Student: The target is a YkgJ family cysteine cluster protein from Aminobacteriaceae, or possibly one domain of it: MTPAHEALPWWSEGLRFGCFGCGRCCRWGPGAVFFSEEEGRAVVEFLGIDPSDFKRRFVTMRWGSPSFAERSNGHCVFYDAGSARCLIYAVRPEQCRSFPFWPELLQSRAAWDAEARRCPGMNEGPLRSAAEIEEWTRSARNWLAAREGGR

The starting minibinder is: QEPLYRVVVEDEKGVHGADVDDDGEVILRPVSAAKRMSRRRALTMALYIRERPAYAKLSVRLEEVR

Here is the predicted structure of the unmutated complex.
């Protein structure tokens, strides 16, 4: 049971994170990668492809919303196994950009630590202040809210 | 061989398995009947569920399937 008084979050002194660009979060079934219309257009422009090809080759539906497709081995369609990198890193959606500062991972130190065993950039790199973490968490909520608004 | 996960929600009636259907609606069911999925899919689904107004104040978590 959470105490009745307001308490500082367990991450109130900040957390270290720096993305290694290693593509590990793209592998083994990323599940759903949601994107706004603007983000989809950015990917189309970045890849230099026809929007209809983008939809046909790279998009599927998840939980009533467009999501990046997954290859048969469960990897995100934009993960390149040869380079072990995301092919669209520079224009990746806010969902990917805000990772690992998702509310679900921040709910407890145990949740954070479990994911840190999989993401080598967690607990590494620059210290992210509590204020910065709150902003990235708000960003994660925004991509979900934009999805619902387009429902 | 990667472990599988399910999403679990706790409310005043107890602990339930949670899935999301093709229309985006949250479906509660017995924990043993919840879909087994990759960790990342479960994490994304938990985040999705947690942001639904009806679930905003409930415990939503991942449970590893053994």
């Amino acid at each position: 049971m959470t105490p009745a008084h307001e308490a500082l979050p367990w991450w109130s002194e900040g957390l270290r994170f720096g993305c290694f660009g290693c593509g590990r979060c793209c592998r083994w079934g990323p599940g759903a990668v949601f994107f706004s219309e603007e983000e989809g257009r950015a990917v189309v422009e970045f890849l230099g492809i026809d929007p209809s090809d983008f939809k046909r080759r790279f998009v599927t539906m998840r939980w009533g919303s467009p999501s990046f497709a997954e290859r048969s081995n469960g990897h995100c369609v934009f993960y390149d196994a040869g380079s072990a990198r995301c092919l669209i890193y520079a224009v990746r959606p806010e969902q990917c950009r805000s990772f690992p500062f998702w509310p679900e991972l921040l709910q407890s130190r145990a949740a954070w630590d479990a994911e840190a065993r999989r993401c080598p950039g967690m607990n590494e790199g620059p210290l992210r202040s509590a204020a910065e973490i709150e902003e990235w968490t708000r960003s994660a909520r925004n991509w979900l809210a934009a999805r619902e608004g387009g429902r | 061989q990667e472990p599988l996960y399910r999403v679990v929600v706790e409310d005043e009636k107890g602990v339930h398995g949670a899935d999301v259907d093709d229309d985006g609606e949250v479906i509660l069911r017995p924990v043993s009947a919840a879909k087994r999925m990759s960790r990342r899919r479960a994490l994304t689904m938990a985040l999705y569920i947690r942001e639904r107004p009806a679930y905003a104040k409930l415990s939503v978590r991942l449970e590893e399937v053994r």

Tutor: Every structure and binding outcome here is a computed prediction, not a measurement.

Student: Does R50M give the target a stronger partner than the starting design?

Tutor: No, an equivalent one is predicted. In the binder's helix, R50 forms a salt bridge with target E104 and a hydrogen bond to Q107. Methionine gives up both but rests against P103 and E104, which may compensate. The starting design remains the incumbent.

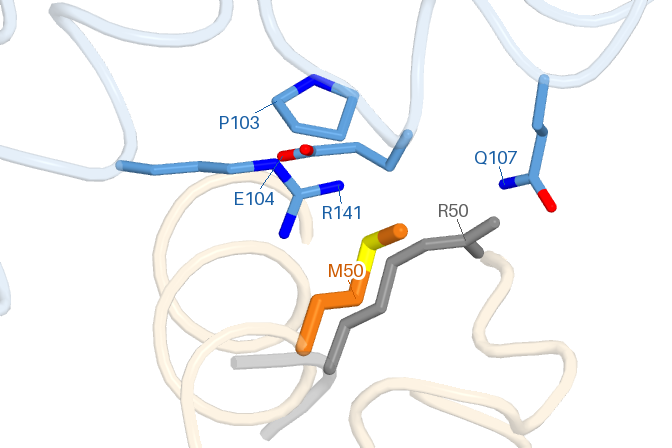
R50M near target P103, E104 and Q107, with the old side chain gray, the new one orange and target residues blue. These views use one predicted model apiece and draw its polar contacts as dashes; some don't hold up in repeat predictions, and the text doesn't count them.

Student: Is the variant with R41M and Y48F an improvement on the incumbent?

Tutor: Yes, a predicted improvement, and both changes carry forward. Helix residue R41 pairs with target E70 but also sits near the like-charged R62. Methionine loses the salt bridge, removes that repulsion and packs against target P30, G31, A32, R62 and W63. F48 keeps the tyrosine's contacts with W63 and R147, though not L144. Less polar side chains seem to suit this patch, but the credit can't be divided.

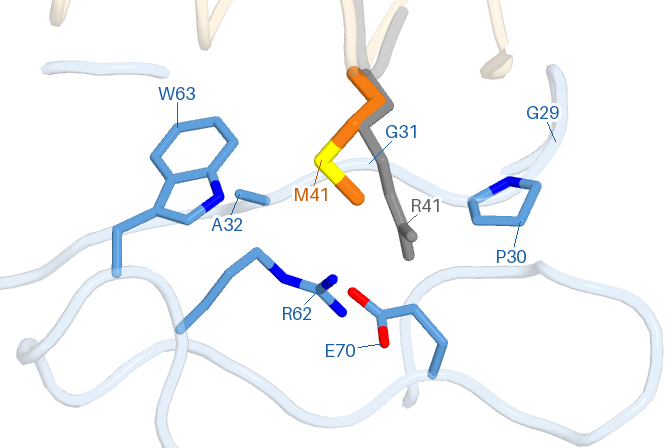
R41M beside target P30, G31, A32, R62, W63 and E70.

Student: With D22T and D23K, should we expect the binder to improve?

Tutor: No, expect no meaningful change. Loop position 22 hydrogen-bonds to target G64 backbone to backbone, which threonine does too. Position 23 only grazes target W63 and G64, whichever charge it carries.

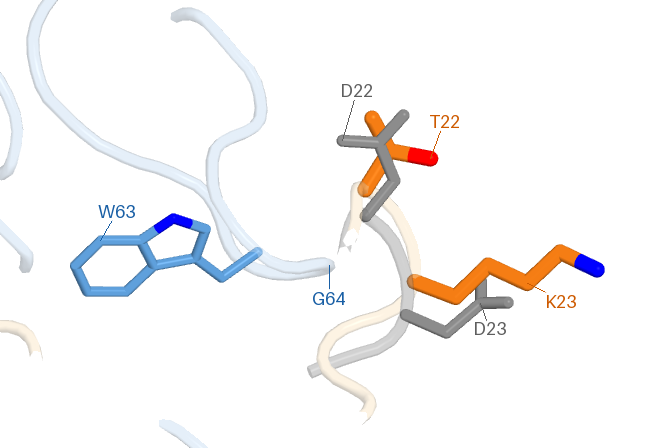
D22T and D23K beside target W63 and G64.

Student: How does M45V change affinity for the target?

Tutor: It is predicted to lower it. Both side chains touch target W63, but with valine, binder M41 loses W63 and binder T44 loses target F34. A short, branched residue, less comfortable in a helix, may support the surrounding packing poorly. M45 stays.

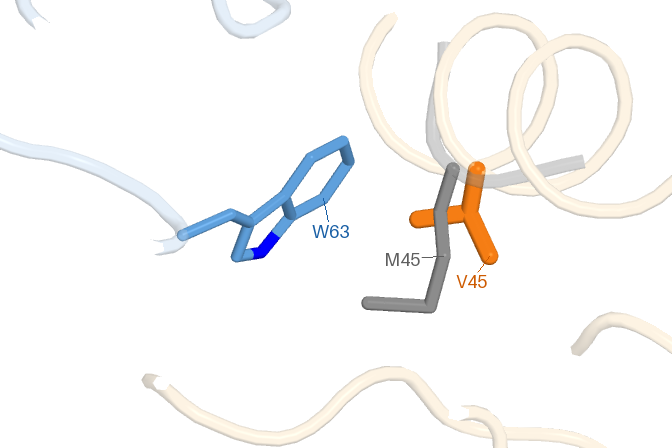
M45V against target W63.

Student: So if I introduce R39Y, does binding go down?

Tutor: No, predicted binding holds steady. Helix residue R39 forms a salt bridge with target E115 but lies near the positive R118. Tyrosine hydrogen-bonds to E115 and packs against both, so losing an attraction and a repulsion together may even out.

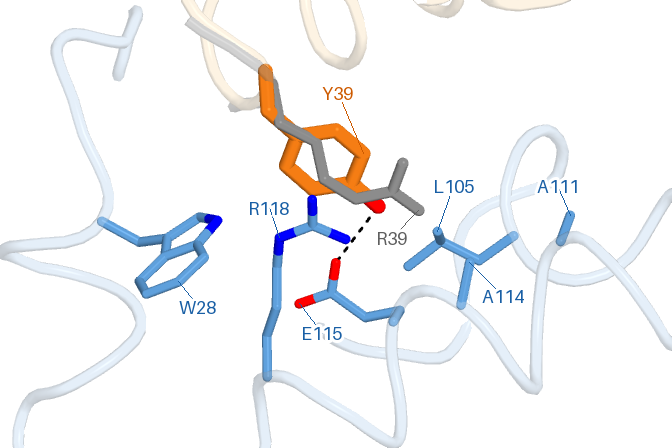
R39Y near target E115 and R118.

Student: Do D22V and D23S compromise recognition of the target?

Tutor: No, modelled recognition is unaffected. V22 retains the backbone bond to target G64, and S23 stays peripheral. Binder G24 gains a backbone bond to target W63 while binder S38 loses its packing on G29 and P30. The incumbent stands.

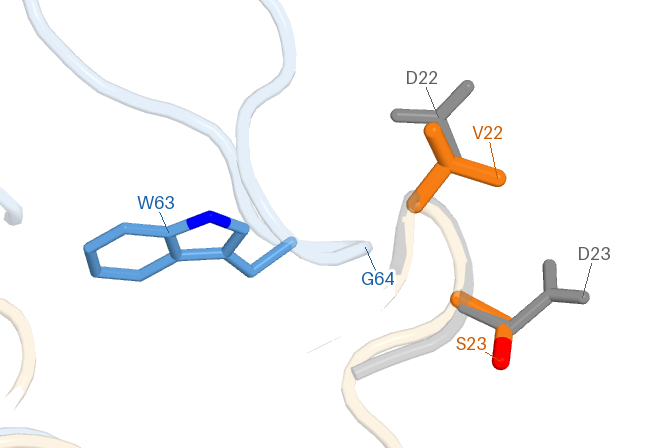
D22V and D23S beside target W63 and G64.

Student: Does T44S make a stronger partner?

Tutor: Yes, a stronger one is predicted, and it becomes the incumbent. The helix's threonine packs against target F34 and W63. Serine keeps W63, settles against A32 and hydrogen-bonds to that residue's backbone. Dropping the methyl group plausibly lets the hydroxyl reach its partner. Binder G24 also gains the backbone bond to W63, and binder L47 reaches target Q95.

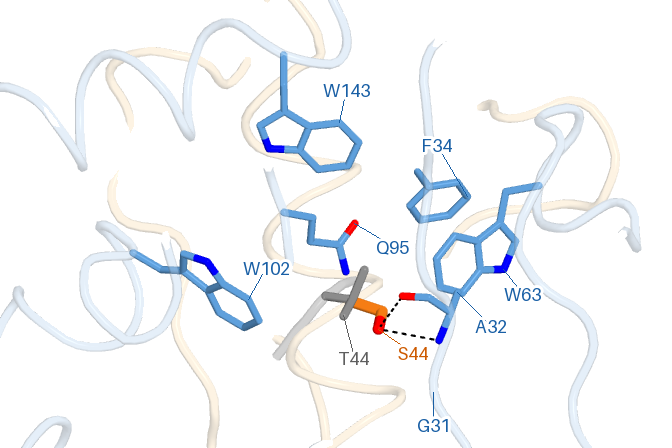
T44S among target G31, A32, F34 and W63.

Student: Is the variant with F48E and R61H an improvement?

Tutor: No, it is predicted to be a large step backward. F48 lies against target F34 and W63. Glutamate gains a salt bridge with R147 but loses F34, and binder G24's backbone bond disappears. Strand position 61 only brushes target Q107 either way. A charge in place of the ring is the likelier cause, though it isn't tested alone.

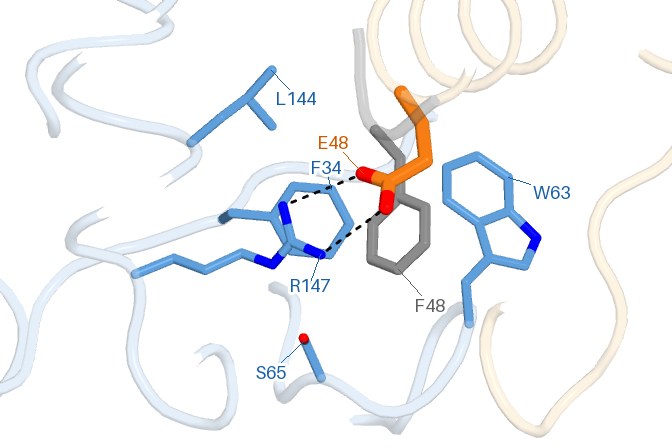
F48E near target F34, W63 and R147.

Student: Should we expect improvement from D22I with R50M?

Tutor: No, expect a decline. I22 keeps the backbone bond to target G64, while M50 keeps the packing on P103 and E104 but loses the E104 salt bridge. R50M alone was neutral in the starting design, so that loss is no sure explanation. Isoleucine, the combination or the altered background could be responsible.

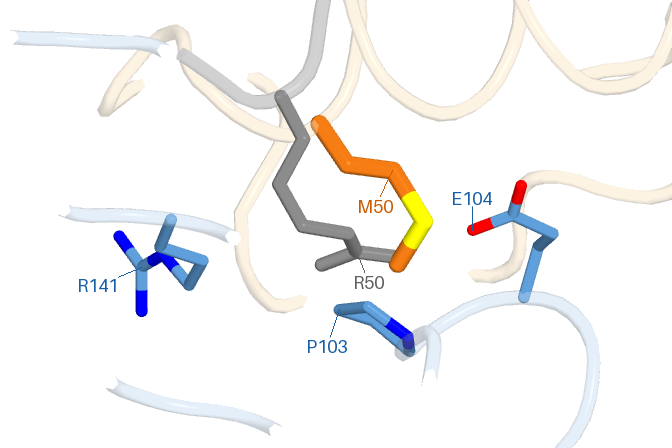
R50M beside target P103 and E104.

Student: How do L43Q and M45E change affinity?

Tutor: Predicted affinity falls sharply. In the incumbent's helix, L43 packs against target W102 and L105, and M45 against W63. The variant can't be placed reliably on the target, so its contacts are unknown. Polar side chains presumably cover these hydrophobic surfaces badly, but either change could be to blame.

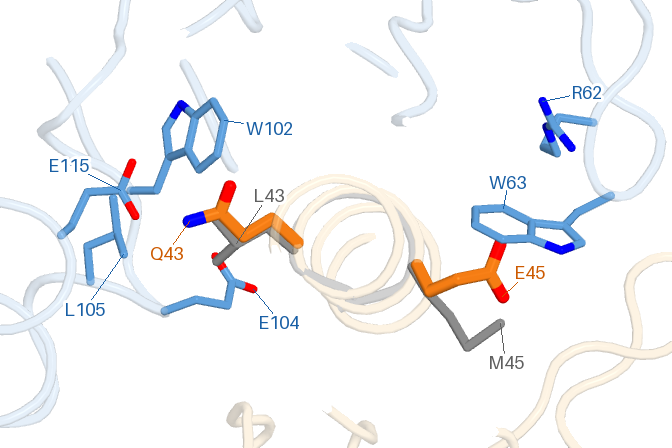
L43Q and M45E, laid onto the earlier design's pose, near target W63, W102 and L105.

Student: If I introduce G24Y, does binding go down?

Tutor: Yes, predicted binding drops steeply. G24, in a binder strand, bonds to the backbone of target W63. Tyrosine packs against W63 and G64, but that bond vanishes, as does binder D22's bond to G64. The bulky ring probably holds the backbones apart, so glycine stays.

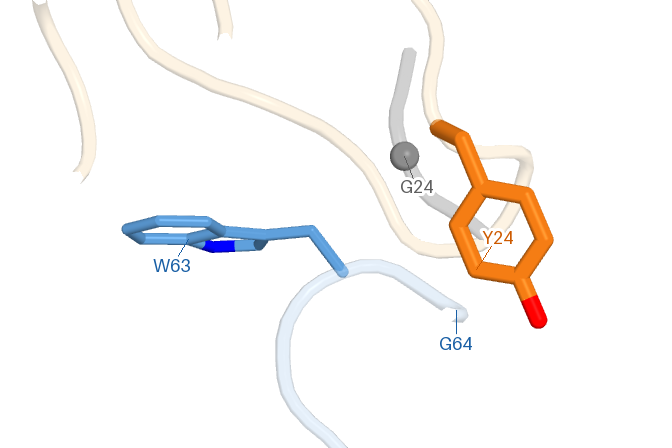
G24Y against target W63 and G64.

Student: Does M41F compromise recognition?

Tutor: No, it is predicted to be unaffected. Phenylalanine keeps methionine's backbone bond to target P30 and its packing on P30, R62 and W63, losing G31. The site appears to accept either hydrophobic shape, and M41 stays.

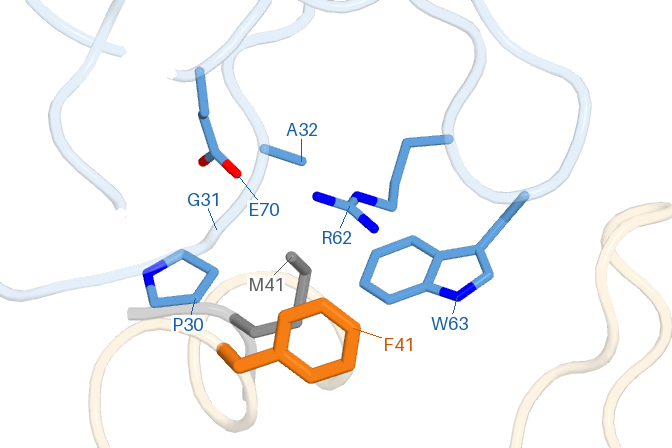
M41F near target P30, G31, R62 and W63.

Student: Do I27R and E51S make a stronger partner?

Tutor: No, the prediction is an equivalent one. Strand position 27 has no consistent contact with the target before or after. In the helix, E51 touches target R141 and L144, and serine keeps only L144, apparently at little cost.

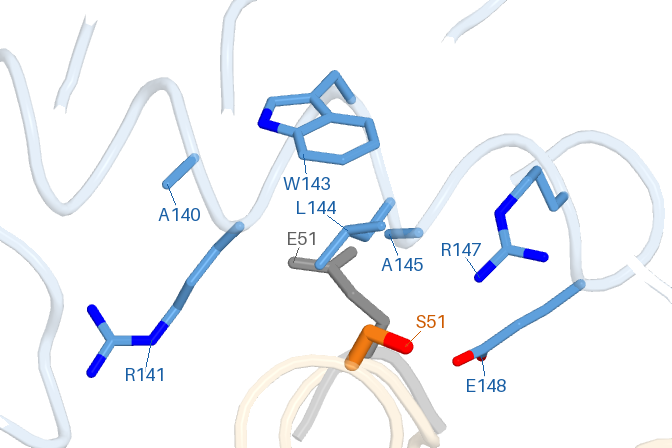
E51S near target R141 and L144.

Student: Is the variant with D23K and L62F an improvement?

Tutor: Yes, a predicted improvement, and both changes join the incumbent. In a binder strand, L62 makes no lasting contact, whereas the larger phenylalanine reaches target E104 and L105. Binder R39 also gains contacts with target A111, A114 and E115. K23 still only skims W63 and G64, and was neutral alongside D22T. That points toward the new ring, although no variant isolates it.

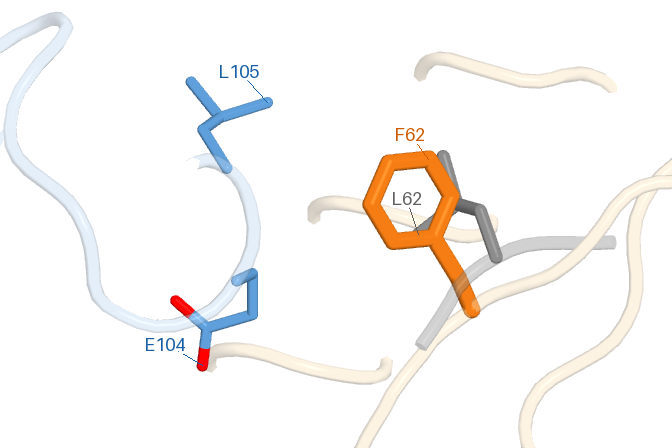
L62F beside target E104 and L105.

Student: Should we expect E51N with R52Q to improve the binder?

Tutor: No, expect much the same. In this incumbent, E51 packs against target W143 and L144 and forms a salt bridge with R147. Asparagine keeps just L144, and loop position 52 stays at the fringe. These charges look dispensable, at least when removed together.

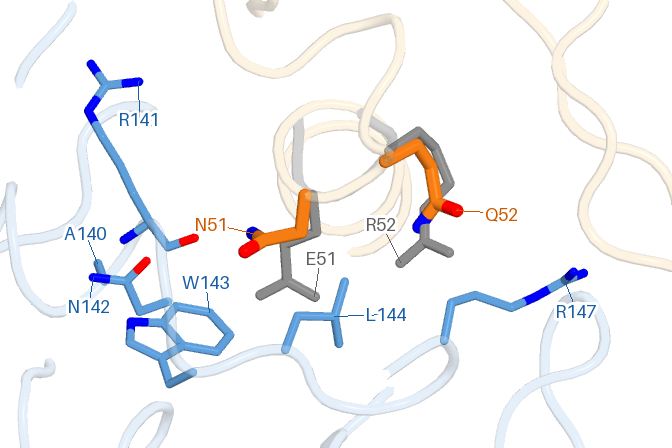
E51N and R52Q near target W143, L144 and R147.

Student: How does R52Q alone change affinity?

Tutor: It probably leaves predicted affinity unchanged. The arginine hardly touches target L144, and glutamine has no persistent contact, so there seems little to lose.

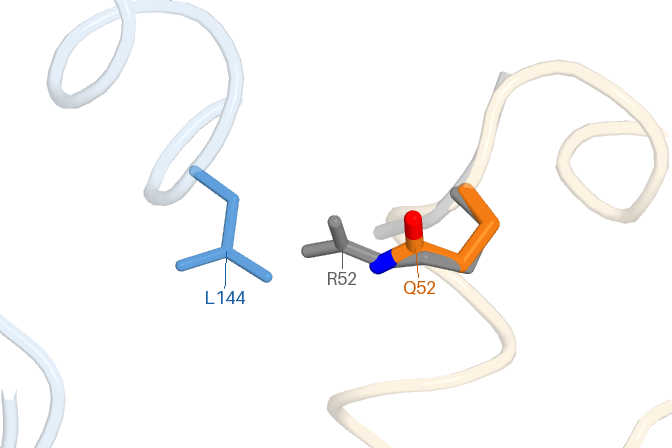
R52Q near target L144.

Student: If I introduce L47F, does binding go down?

Tutor: Yes, it drops in the prediction. Helix residue L47 nestles among target F34, Q95, W102 and W143. Phenylalanine keeps Q95 and W143 and reaches A140, but loses F34 and W102. The rigid ring seems to fit this pocket less well, so leucine stays.

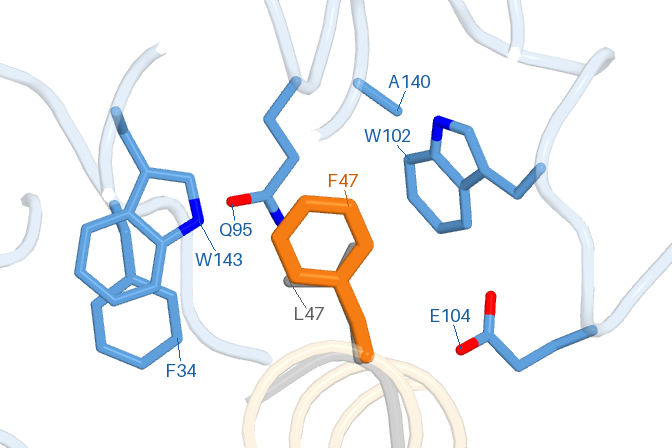
L47F among target F34, Q95, W102, A140 and W143.

Student: Does D22E compromise recognition?

Tutor: No, modelled recognition is unaffected. The bond to target G64 again survives, as suits a contact made by the backbone. Elsewhere, binder R52 gains a salt bridge with target E148 while binder R40 loses its own with E115. The incumbent stands.

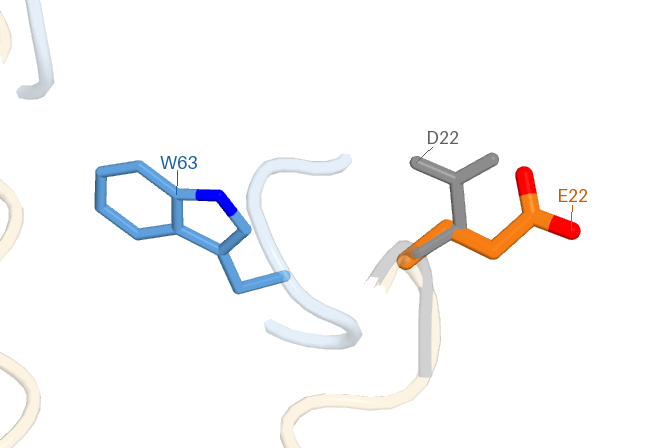
D22E near target W63.

Student: Which design is best overall?

Tutor: The incumbent carrying D23K, R41M, T44S, Y48F and L62F. It is predicted to bind far better than the starting design, with a confidently modelled interface: QEPLYRVVVEDEKGVHGADVDDKGEVILRPVSAAKRMSRRMALSMALFIRERPAYAKLSVRFEEVR

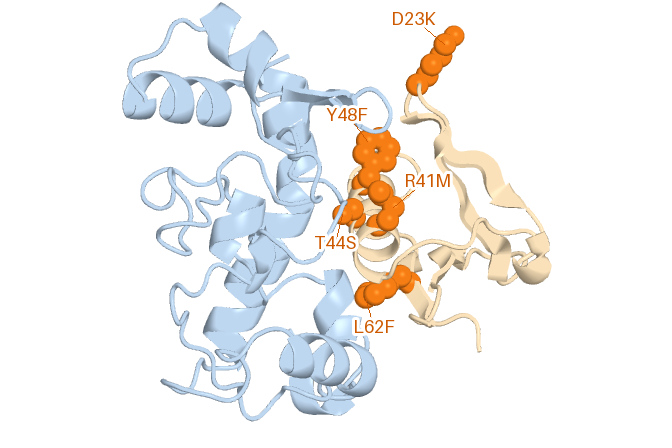
The final complex, with the target pale blue, the binder pale orange and side chains that differ from the start as orange spheres.

Student: What does this target want from a binder?

Tutor: The predictions favor a helix with a largely hydrophobic face. Binder M41, M45 and F48 gather around target W63, with phenylalanine also acceptable at 41. L43 covers target W102 and L105, and L47 fits between F34, W102 and W143. Within that face, a small serine at 44 can bond to the backbone of target A32.

Beside the helix, they favor glycine at binder 24, letting the backbone at 22 and 24 pair with target G64 and W63, and probably phenylalanine at binder 62 against target E104 and L105. Binder positions 23, 39, 51 and 52 tolerate the substitutions tried, while 22 and 50 are mostly forgiving, apart from D22I with R50M.

They disfavor a bulky residue at 24, valine at 45 and phenylalanine at 47. Polar or charged replacements at 43, 45 and 48 also look best avoided, though each was tried only alongside another change.